Designing a minibinder against a Streptomycetaceae AAA family ATPase

We start with a minibinder of 64 residues that has no reliably predicted place on its target, an AAA family ATPase from Streptomycetaceae.

The starting design is: MEFEEFIKFFRKFFREILANGGSPDALQFLLRFLIRFLEEDDDLSEDEIKELEELIKEVERALQ

The target, possibly a single domain of the protein, is: MVGENGALAGVTLPAGAQLVRTSSVWAVAEAVGQAMATQGAVCVFGDPGRGKTVAVRMALSEVPPGWKVTWVPVPVRPSVAGMRRAVFDALALAGRFPHTSALADAAVTEALGEARVLVVDEAQRLPVQCLEYLQILWDHPGTRITLVLVGAGSERALSRLPQLASRIGAWQEVPRLTGAEVATVVTGFHPLWRTLPAPDLTWIDRSCAHGTLCTWAALTAHLQNALLTAADASVDRALLRRLFKRVAPPL

Structure prediction before any mutation:
């Protein structure tokens, strides 16, 4: 759900931030749109922190009104039983989880009879038997699923089930922001960055964020907090270097 | 994304949908993105707005 300032359900932003539709959002939308025509599957991958989940959420905010979007979290310890429960819960069905796997699968397949994008985030964490379970749901003659598998390393995890991997219609990487993209994306993301000239934004990116959206979001939150606690503080390189130390992971 | 890259990307997207059978769901998905871009981008020239509106009409015609 896109709100008045571009906020989406399940996405938390620093105060005053707005989501920005990057080229990755358009690429994911294209992949999903093609998959909708065939009840196909998409794998969205890329290293951690590149904004894959946000890109998928933003792309899917525009699905047609006749389509539902269901986000299935991967359980802490993935198993077929756990995935069945996770899918059931994500569908928000009336009543309690059924007493038997057969009744649960019947309820799930009935609910998946409506046109639906089924998103599994952190799909790289799924063992083969869980991927097989998803394939069974996807192949069931009563379901109408467009499957979106998201995660760092999900492209390699899928190689362990060639029958599913061969049917992925699009392998969509979410890359780092290029140097050319940084200024536009970050100034669109938060007004705090609009007061800095492009060379300073380039310097921040080369020094700390390296085209990584999650790192830019963390820098934004830290900068915002620093400016709130020091009313006349200015954004200079000394302040930014202190924030880099807070954001960079320890060696 | 520059307008020229945007329009070229989405014209290709439209052609691919049609080549794959013209799914109404895929066309409506494309349409919603085009309308969103038109509504959110304040920097478009009159010629760019007209070109985007033309693409929107093409997609609408494909939907009937």
């Amino acid at each position: 759900m896109v709100g008045e300032n571009g906020a989406l359900a399940g996405v938390t932003l620093p105060a005053g931030a707005q989501l920005v539709r990057t080229s990755s959002v358009w690429a994911v939308a294209e992949a999903v749109g093609q998959a909708m025509a065939t009840q196909g599957a998409v794998c969205v991958f890329g290293d951690p922190g590149r904004g894959k989940t946000v890109a998928v959420r933003m792309a899917l905010s525009e699905v047609p009104p006749g389509w539902k979007v269901t986000w299935v979290p991967v359980p802490v310890r993935p198993s077929v039983a756990g995935m069945r429960r996770a899918v059931f819960d994500a569908l928000a069905l009336a009543g309690r989880f059924p007493h038997t796997s057969a009744l649960a699968d019947a309820a799930v397949t009935e609910a998946l009879g409506e046109a639906r994008v089924l998103v599994v985030d952190e799909a790289q964490r799924l063992p083969v038997q869980c991927l097989e379970y998803l394939q069974i749901l996807w192949d069931h003659p009563g379901t109408r699923i467009t499957l979106v598998l998201v995660g760092a390393g999900s492209e390699r995890a899928l190689s362990r089930l060639p029958q599913l991997a061969s049917r992925i219609g699009a392998w969509q990487e979410v890359p780092r922001l290029t140097g050319a993209e940084v200024a536009t994306v970050v100034t669109g993301f938060h007004p705090l960055w609009r007061t800095l000239p492009a060379p300073d934004l380039t310097w921040i990116d080369r020094s700390c964020a390296h085209g990584t959206l999650c790192t830019w979001a963390a820098l934004t939150a830290h900068l915002q907090n620093a400016l709130l606690t020091a009313a006349d503080a200015s954004v200079d390189r000394a302040l930014l270097r202190r924030l880099f130390k807070r954001v960079a992971p320890p060696l | 994304m520059e307008f020229e890259e945007f329009i070229k990307f989405f014209r290709k997207f439209f052609r691919e949908i049609l080549a794959n059978g013209g799914s109404p769901d895929a066309l409506q998905f494309l349409l919603r993105f085009l309308i969103r871009f038109l509504e959110e981008d304040d920097d478009l020239s009159e010629d760019e707005i007209k070109e985007l509106e033309e693409l929107i009409k093409e997609v609408e015609r494909a939907l009937q």

Every structure and outcome here is computed, not measured. Each round alters the baseline, our best design so far. Residues belong to the binder unless I call them the target's.

Round 1. We begin with E16R+E40D, which ranks higher than the start and becomes the baseline. A definite pose appears, with R16 on helix 1 forming a salt bridge to target E30, and D40 on helix 2 forming one to target R21. Reversing the charge at 16 plausibly turns repulsion into attraction, but we cannot separate that from shortening the acid at 40.

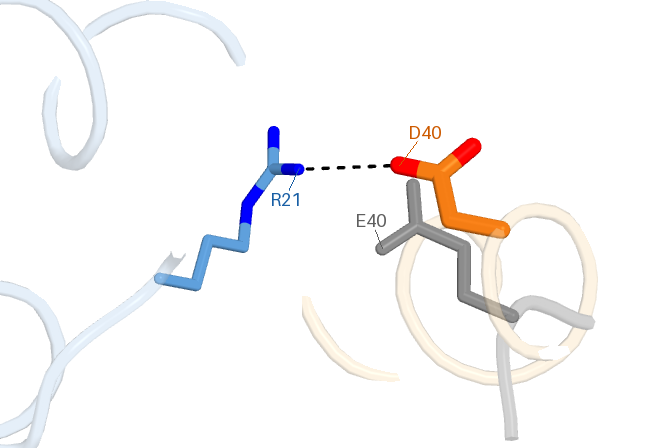
E40D beside target R21, with the old side chain in gray, the new one in orange and the target in blue. The close-ups each come from a single predicted structure, whose polar contacts are dashed; the text counts only contacts that most of the models share.

Round 2. M1Y+K12R+Q28E comes out ahead in the prediction, and we keep all three. In the terminal loop, M1 lay against target R21 and W26, and tyrosine retains only the tryptophan contact. Position 12 on helix 1 has no lasting partner before or after, while position 28 on helix 2 stays against target P64. These contacts do not explain the gain.

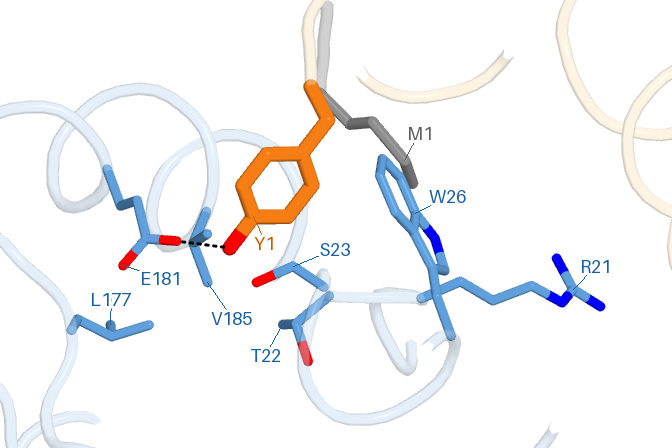
M1Y, with target residues including R21, W26 and E181.

Round 3. E28I+F29S+F33W, all on helix 2, ranks far lower, so the baseline stands. The binder can no longer be placed with confidence. Previously, E28 touched target P64, F33 met target V25, W26, A29 and E62, and F29 filled a largely nonpolar patch including target V32, M36, A59 and V63. Serine probably leaves that patch empty, and tryptophan may crowd its neighbours, though neither is tested alone.

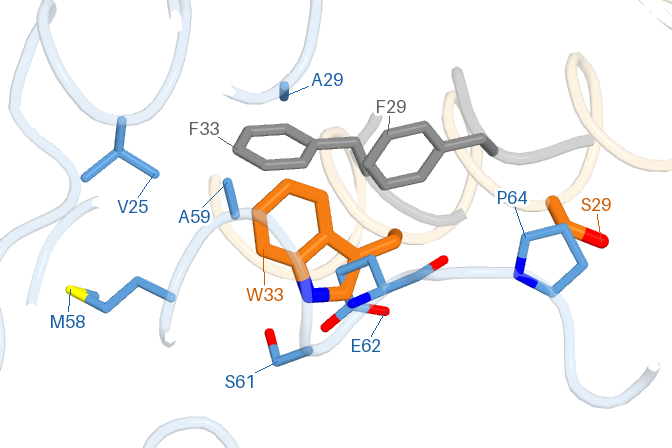
F33W and F29S laid onto the earlier pose, near target V25, A29, A59 and E62.

Round 4. Y1S+F9I+D25A falls far behind in the prediction and is dropped. Again there is no dependable pose. In the baseline, Y1 touches target W26, F9 on helix 1 covers target W26, A27 and E30, and D25 on helix 2 hydrogen bonds to target W67. All three side chains shrink, so too much contact may disappear at once, but we cannot blame any one of them.

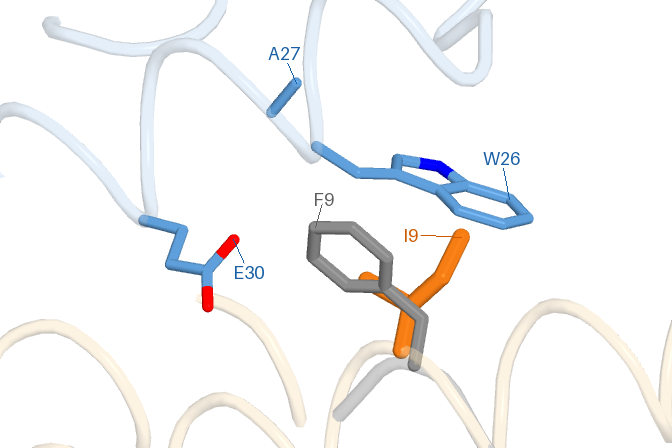
F9I laid onto the earlier pose, beside target W26, A27 and E30.

Round 5. With Y1S+D25A+F33S, the design is predicted to bind far more weakly, and we set it aside. Its placement is uncertain too. Alanine cannot supply the side-chain hydrogen bond to target W67, and two small polar serines replace rings that lay against target W26. Since Y1S and D25A also appear in round 4, this tells us little about F33S itself.

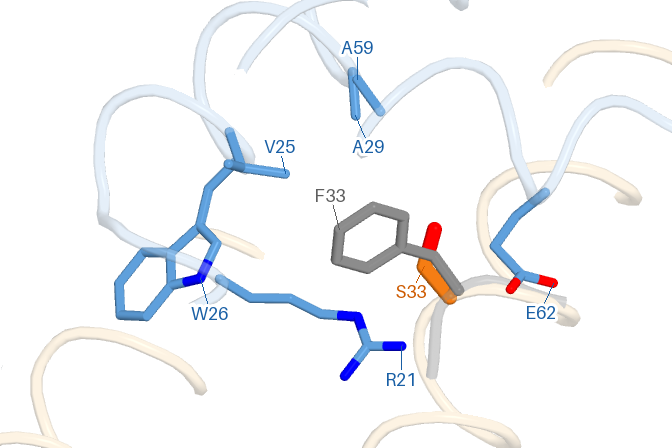
F33S laid onto the earlier pose, near target V25, W26, A29 and E62.

Round 6. The single substitution L30A ranks higher and is carried forward. Neither leucine nor alanine at this helix 2 position holds a contact with the target, and Y1 and F10 actually lose theirs with target W26. The gain belongs to L30A, yet the contacts offer no reason for it. Perhaps the smaller side chain lets the binder's helices settle differently.

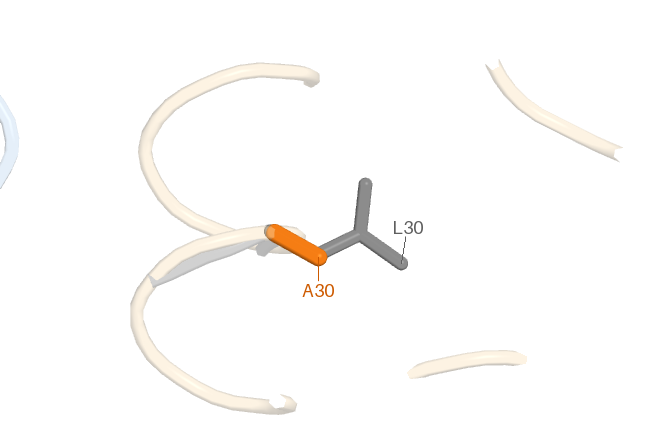
L30A, with no target residue near enough to draw.

Round 7. E2M+I17T+F33V is predicted to bind more tightly, giving us a new baseline. On helix 1, E2 only grazed target W26 and T184, whereas methionine rests against both. I17 had no regular partner, but threonine hydrogen bonds to target Q34, as N20 now does too. On helix 2, valine gives up most of the packing of F33, just brushing target A29 and E62, while F37 reaches target W26. F13 loses target G33, and R16 its packing against target E30. The new contacts seem to outweigh the losses, with the credit going to the set.

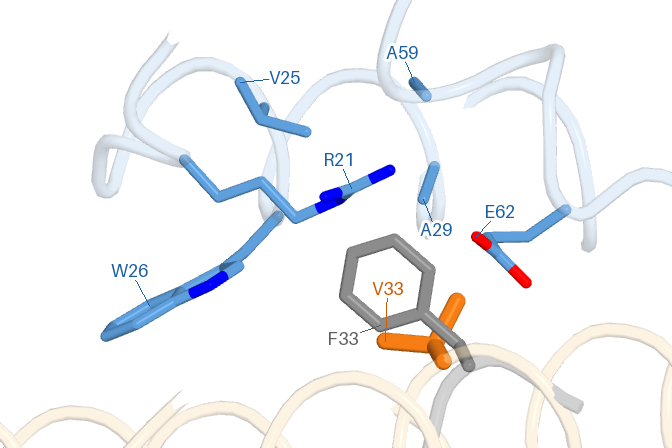
F33V among target V25, W26, A29 and E62.

Round 8. F9W+R32V+D40N ranks far lower and is discarded. No clear pose survives. F9 had lain against target W26 and E30, R32 on helix 2 had hydrogen bonded to the backbone of target E62, and D40 had paired with target R21. Tryptophan needs more room, valine cannot make that hydrogen bond, and asparagine lacks the charge for a salt bridge. Any of these could contribute.

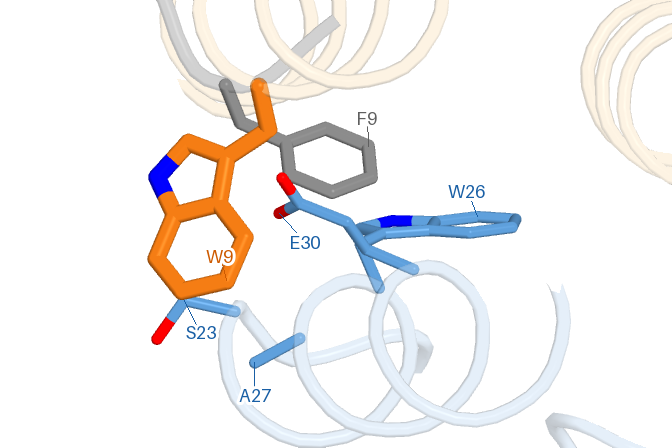
F9W beside target S23, W26, A27 and E30.

Round 9. D25V alone ranks about level with the baseline, so D25 stays. Valine gives up the hydrogen bond to target W67 but keeps touching that ring and adds target M36 and A37. Elsewhere, R32 gains target P64 and F13 loses target A29. It looks like an even trade of a polar bond for nonpolar packing.

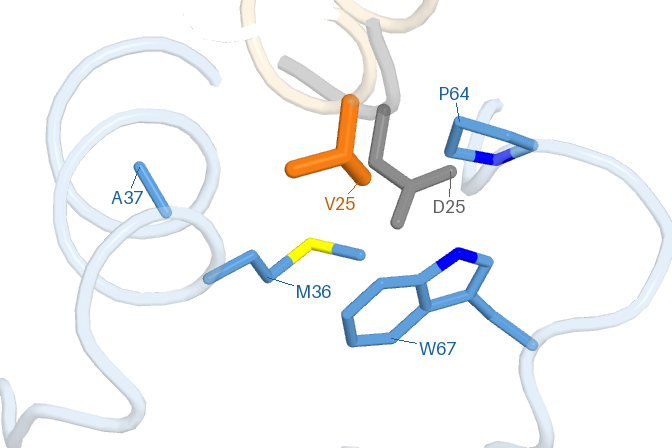
D25V with target M36, A37, P64 and W67.

Round 10. F13L, on helix 1, comes out far behind in the prediction, and we retain phenylalanine. The ring spans target A29 and E30, while leucine reaches only the latter. A new contact between R32 and target P64 does not make up for it. Because this substitution comes alone, we can infer that being hydrophobic is not enough here, and that the broad, flat shape probably matters.

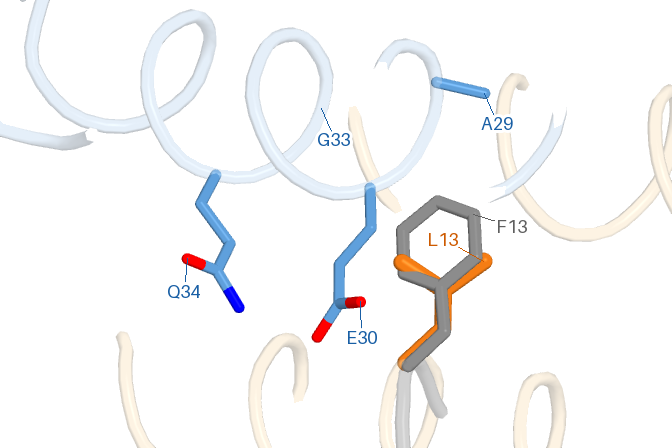
F13L facing target A29, E30, G33 and Q34.

Round 11. R12K+D25P+V33F is predicted to bind far more weakly, leaving the baseline unchanged. The variant has no trustworthy pose. By now R12 forms a salt bridge with target E30, alongside the bond from D25 to target W67 and the light touch of V33 on target A29 and E62. Lysine keeps the charge but changes its geometry, proline removes the hydrogen-bonding group and constrains the backbone, and phenylalanine, tolerated earlier, may no longer fit. The cause remains open.

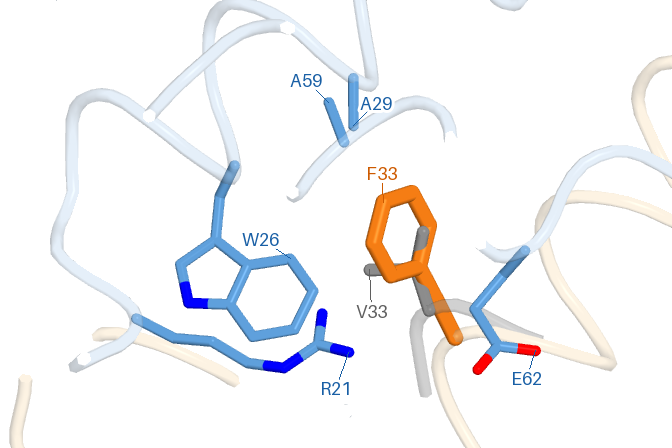
V33F near target W26, A29, A59 and E62.

Round 12. F9I+D25A ranks far lower and is not kept. Position 9 moves from target W26 and E30 to target S23, W26 and A27. Alanine loses the hydrogen bond to target W67 and scarcely reaches that residue or target P64. The losses spread, as M2 leaves target W26 and both T17 and N20 let go of target Q34. That suggests a general loosening, which we cannot assign to either substitution.

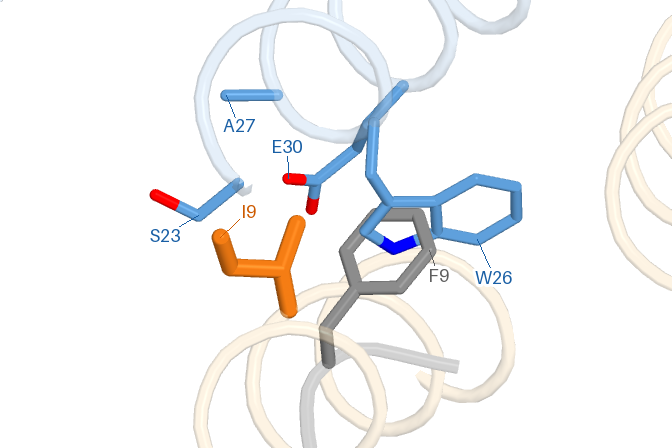
F9I alongside target S23, W26, A27 and E30.

Round 13. F29L+R36H+D40Y, on helix 2, also finishes far behind in the prediction, and the baseline holds. The pose becomes unresolved. Leucine offers less surface than F29 to the patch around target V32, M36 and V63. R36 had a salt bridge with target E62, despite lying close to the like charge of target R21, which D40 paired with. Mostly neutral histidine and tyrosine would replace neither bridge, so packing and charge pairing probably suffer together.

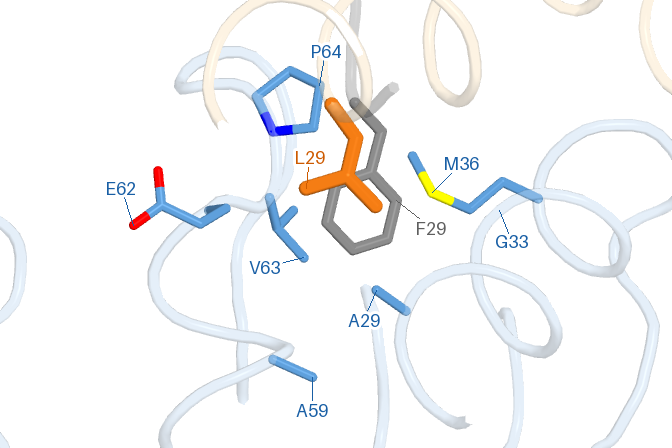
F29L laid onto the earlier pose, among target A29, G33, M36, A59 and V63.

Round 14. Y1S+F9I+D25V comes out ahead in the prediction, and all three enter the baseline. Serine gives up the contacts Y1 had with target A180 and E181. Isoleucine again trades target E30 for target S23 and A27 while keeping target W26. Valine replaces the aspartate's hydrogen bond with packing against target M36, P64 and W67. F13 gains target G33 and a backbone hydrogen bond to target Q34, and R32 gains target P64. Compare rounds 4 and 12, where I9 came with A25: valine may fill space that alanine leaves open. But round 4 had a different baseline and round 12 kept Y1, so neither comparison isolates it.

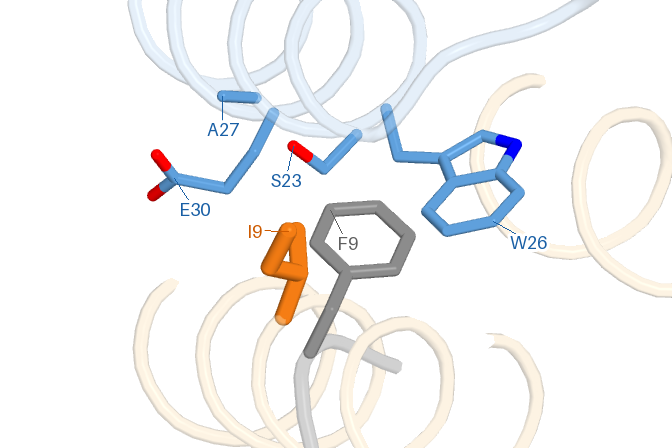
F9I with target S23, W26, A27 and E30.

Round 15. F6Y+F13Y+V33I ranks far lower, and we keep none of it. Each side chain grows only a little, yet the pose shifts. Position 6 on helix 1 moves from target W26 to target R21. Position 13 leaves target A29, G33 and Q34 to lie over target W26, A27 and E30, and I33 presses against target W26, A29, A59 and E62. Some contacts appear elsewhere, but M2 loses target W26, I9 loses target S23, and R12 loses its bridge to target E30. The added bulk or hydroxyls may not fit the earlier arrangement.

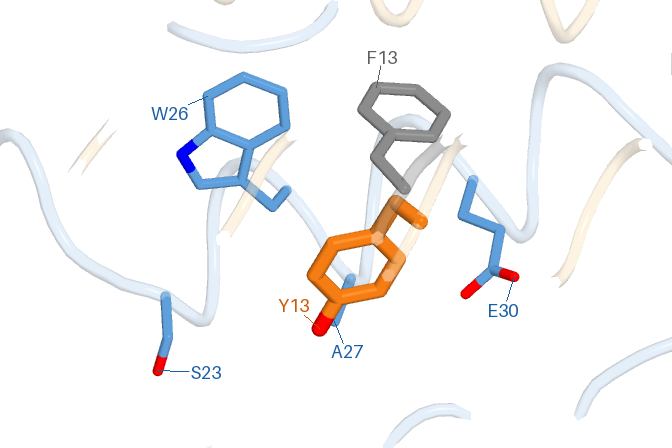
F13Y with the old binder laid onto the new pose, near target S23, W26, A27 and E30.

Round 16. F10M+R11N+I35Q is predicted to bind more tightly and is adopted. Positions 10 and 11 on helix 1 and 35 on helix 2 have no persistent target contact before or after. The additions come elsewhere, with R12 settling against target E30, F29 against target A59 and R32 against target P65. The effect is presumably indirect, and no single substitution can claim it.

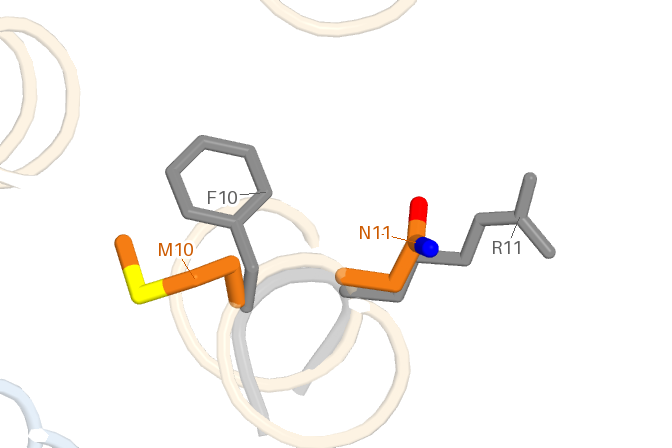
F10M and R11N, with no target residue within drawing range.

The round 16 design is the best overall, ranking far higher than the start, with a confidently predicted interface.

Its sequence is: SMFEEFIKIMNRFFRRTLANGGSPVALEFALRVLQRFLEDDDDLSEDEIKELEELIKEVERALQ

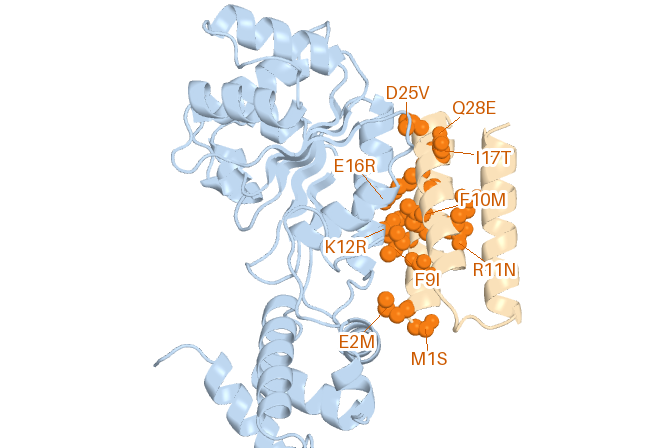
The whole final complex, with the target in pale blue, the binder in pale orange and side chains that differ from the start as orange spheres.

So what does this target want? The predictions favor two helices with a nonpolar centre. Phenylalanine at 29 covers the patch around target V32, M36, A59 and V63, and phenylalanine at 13, supported by a single-substitution comparison, lies over target A29, E30 and G33. Hydrophobic M2, F6, I9 and F37 surround target W26. Valine at 25 meets target M36, P64 and W67, although aspartate does about as well when F9 is present, and a compact valine suits 33.

Around that centre, they favor matched polar partners: arginines at 12 and 16 for target E30, T17 and N20 for target Q34, arginines at 32 and 36 for the backbone and side chain of target E62, and aspartate at 40 for target R21. Positions without target contact also deserve attention, as L30A shows.

The clearest thing the predictions disfavor is leucine at 13. More tentatively, because these changes come only in combinations, they argue against shrinking F29, alanine or proline at 25, tyrosines at 6 and 13, enlarging V33, and removing the charges at 32, 36 and 40.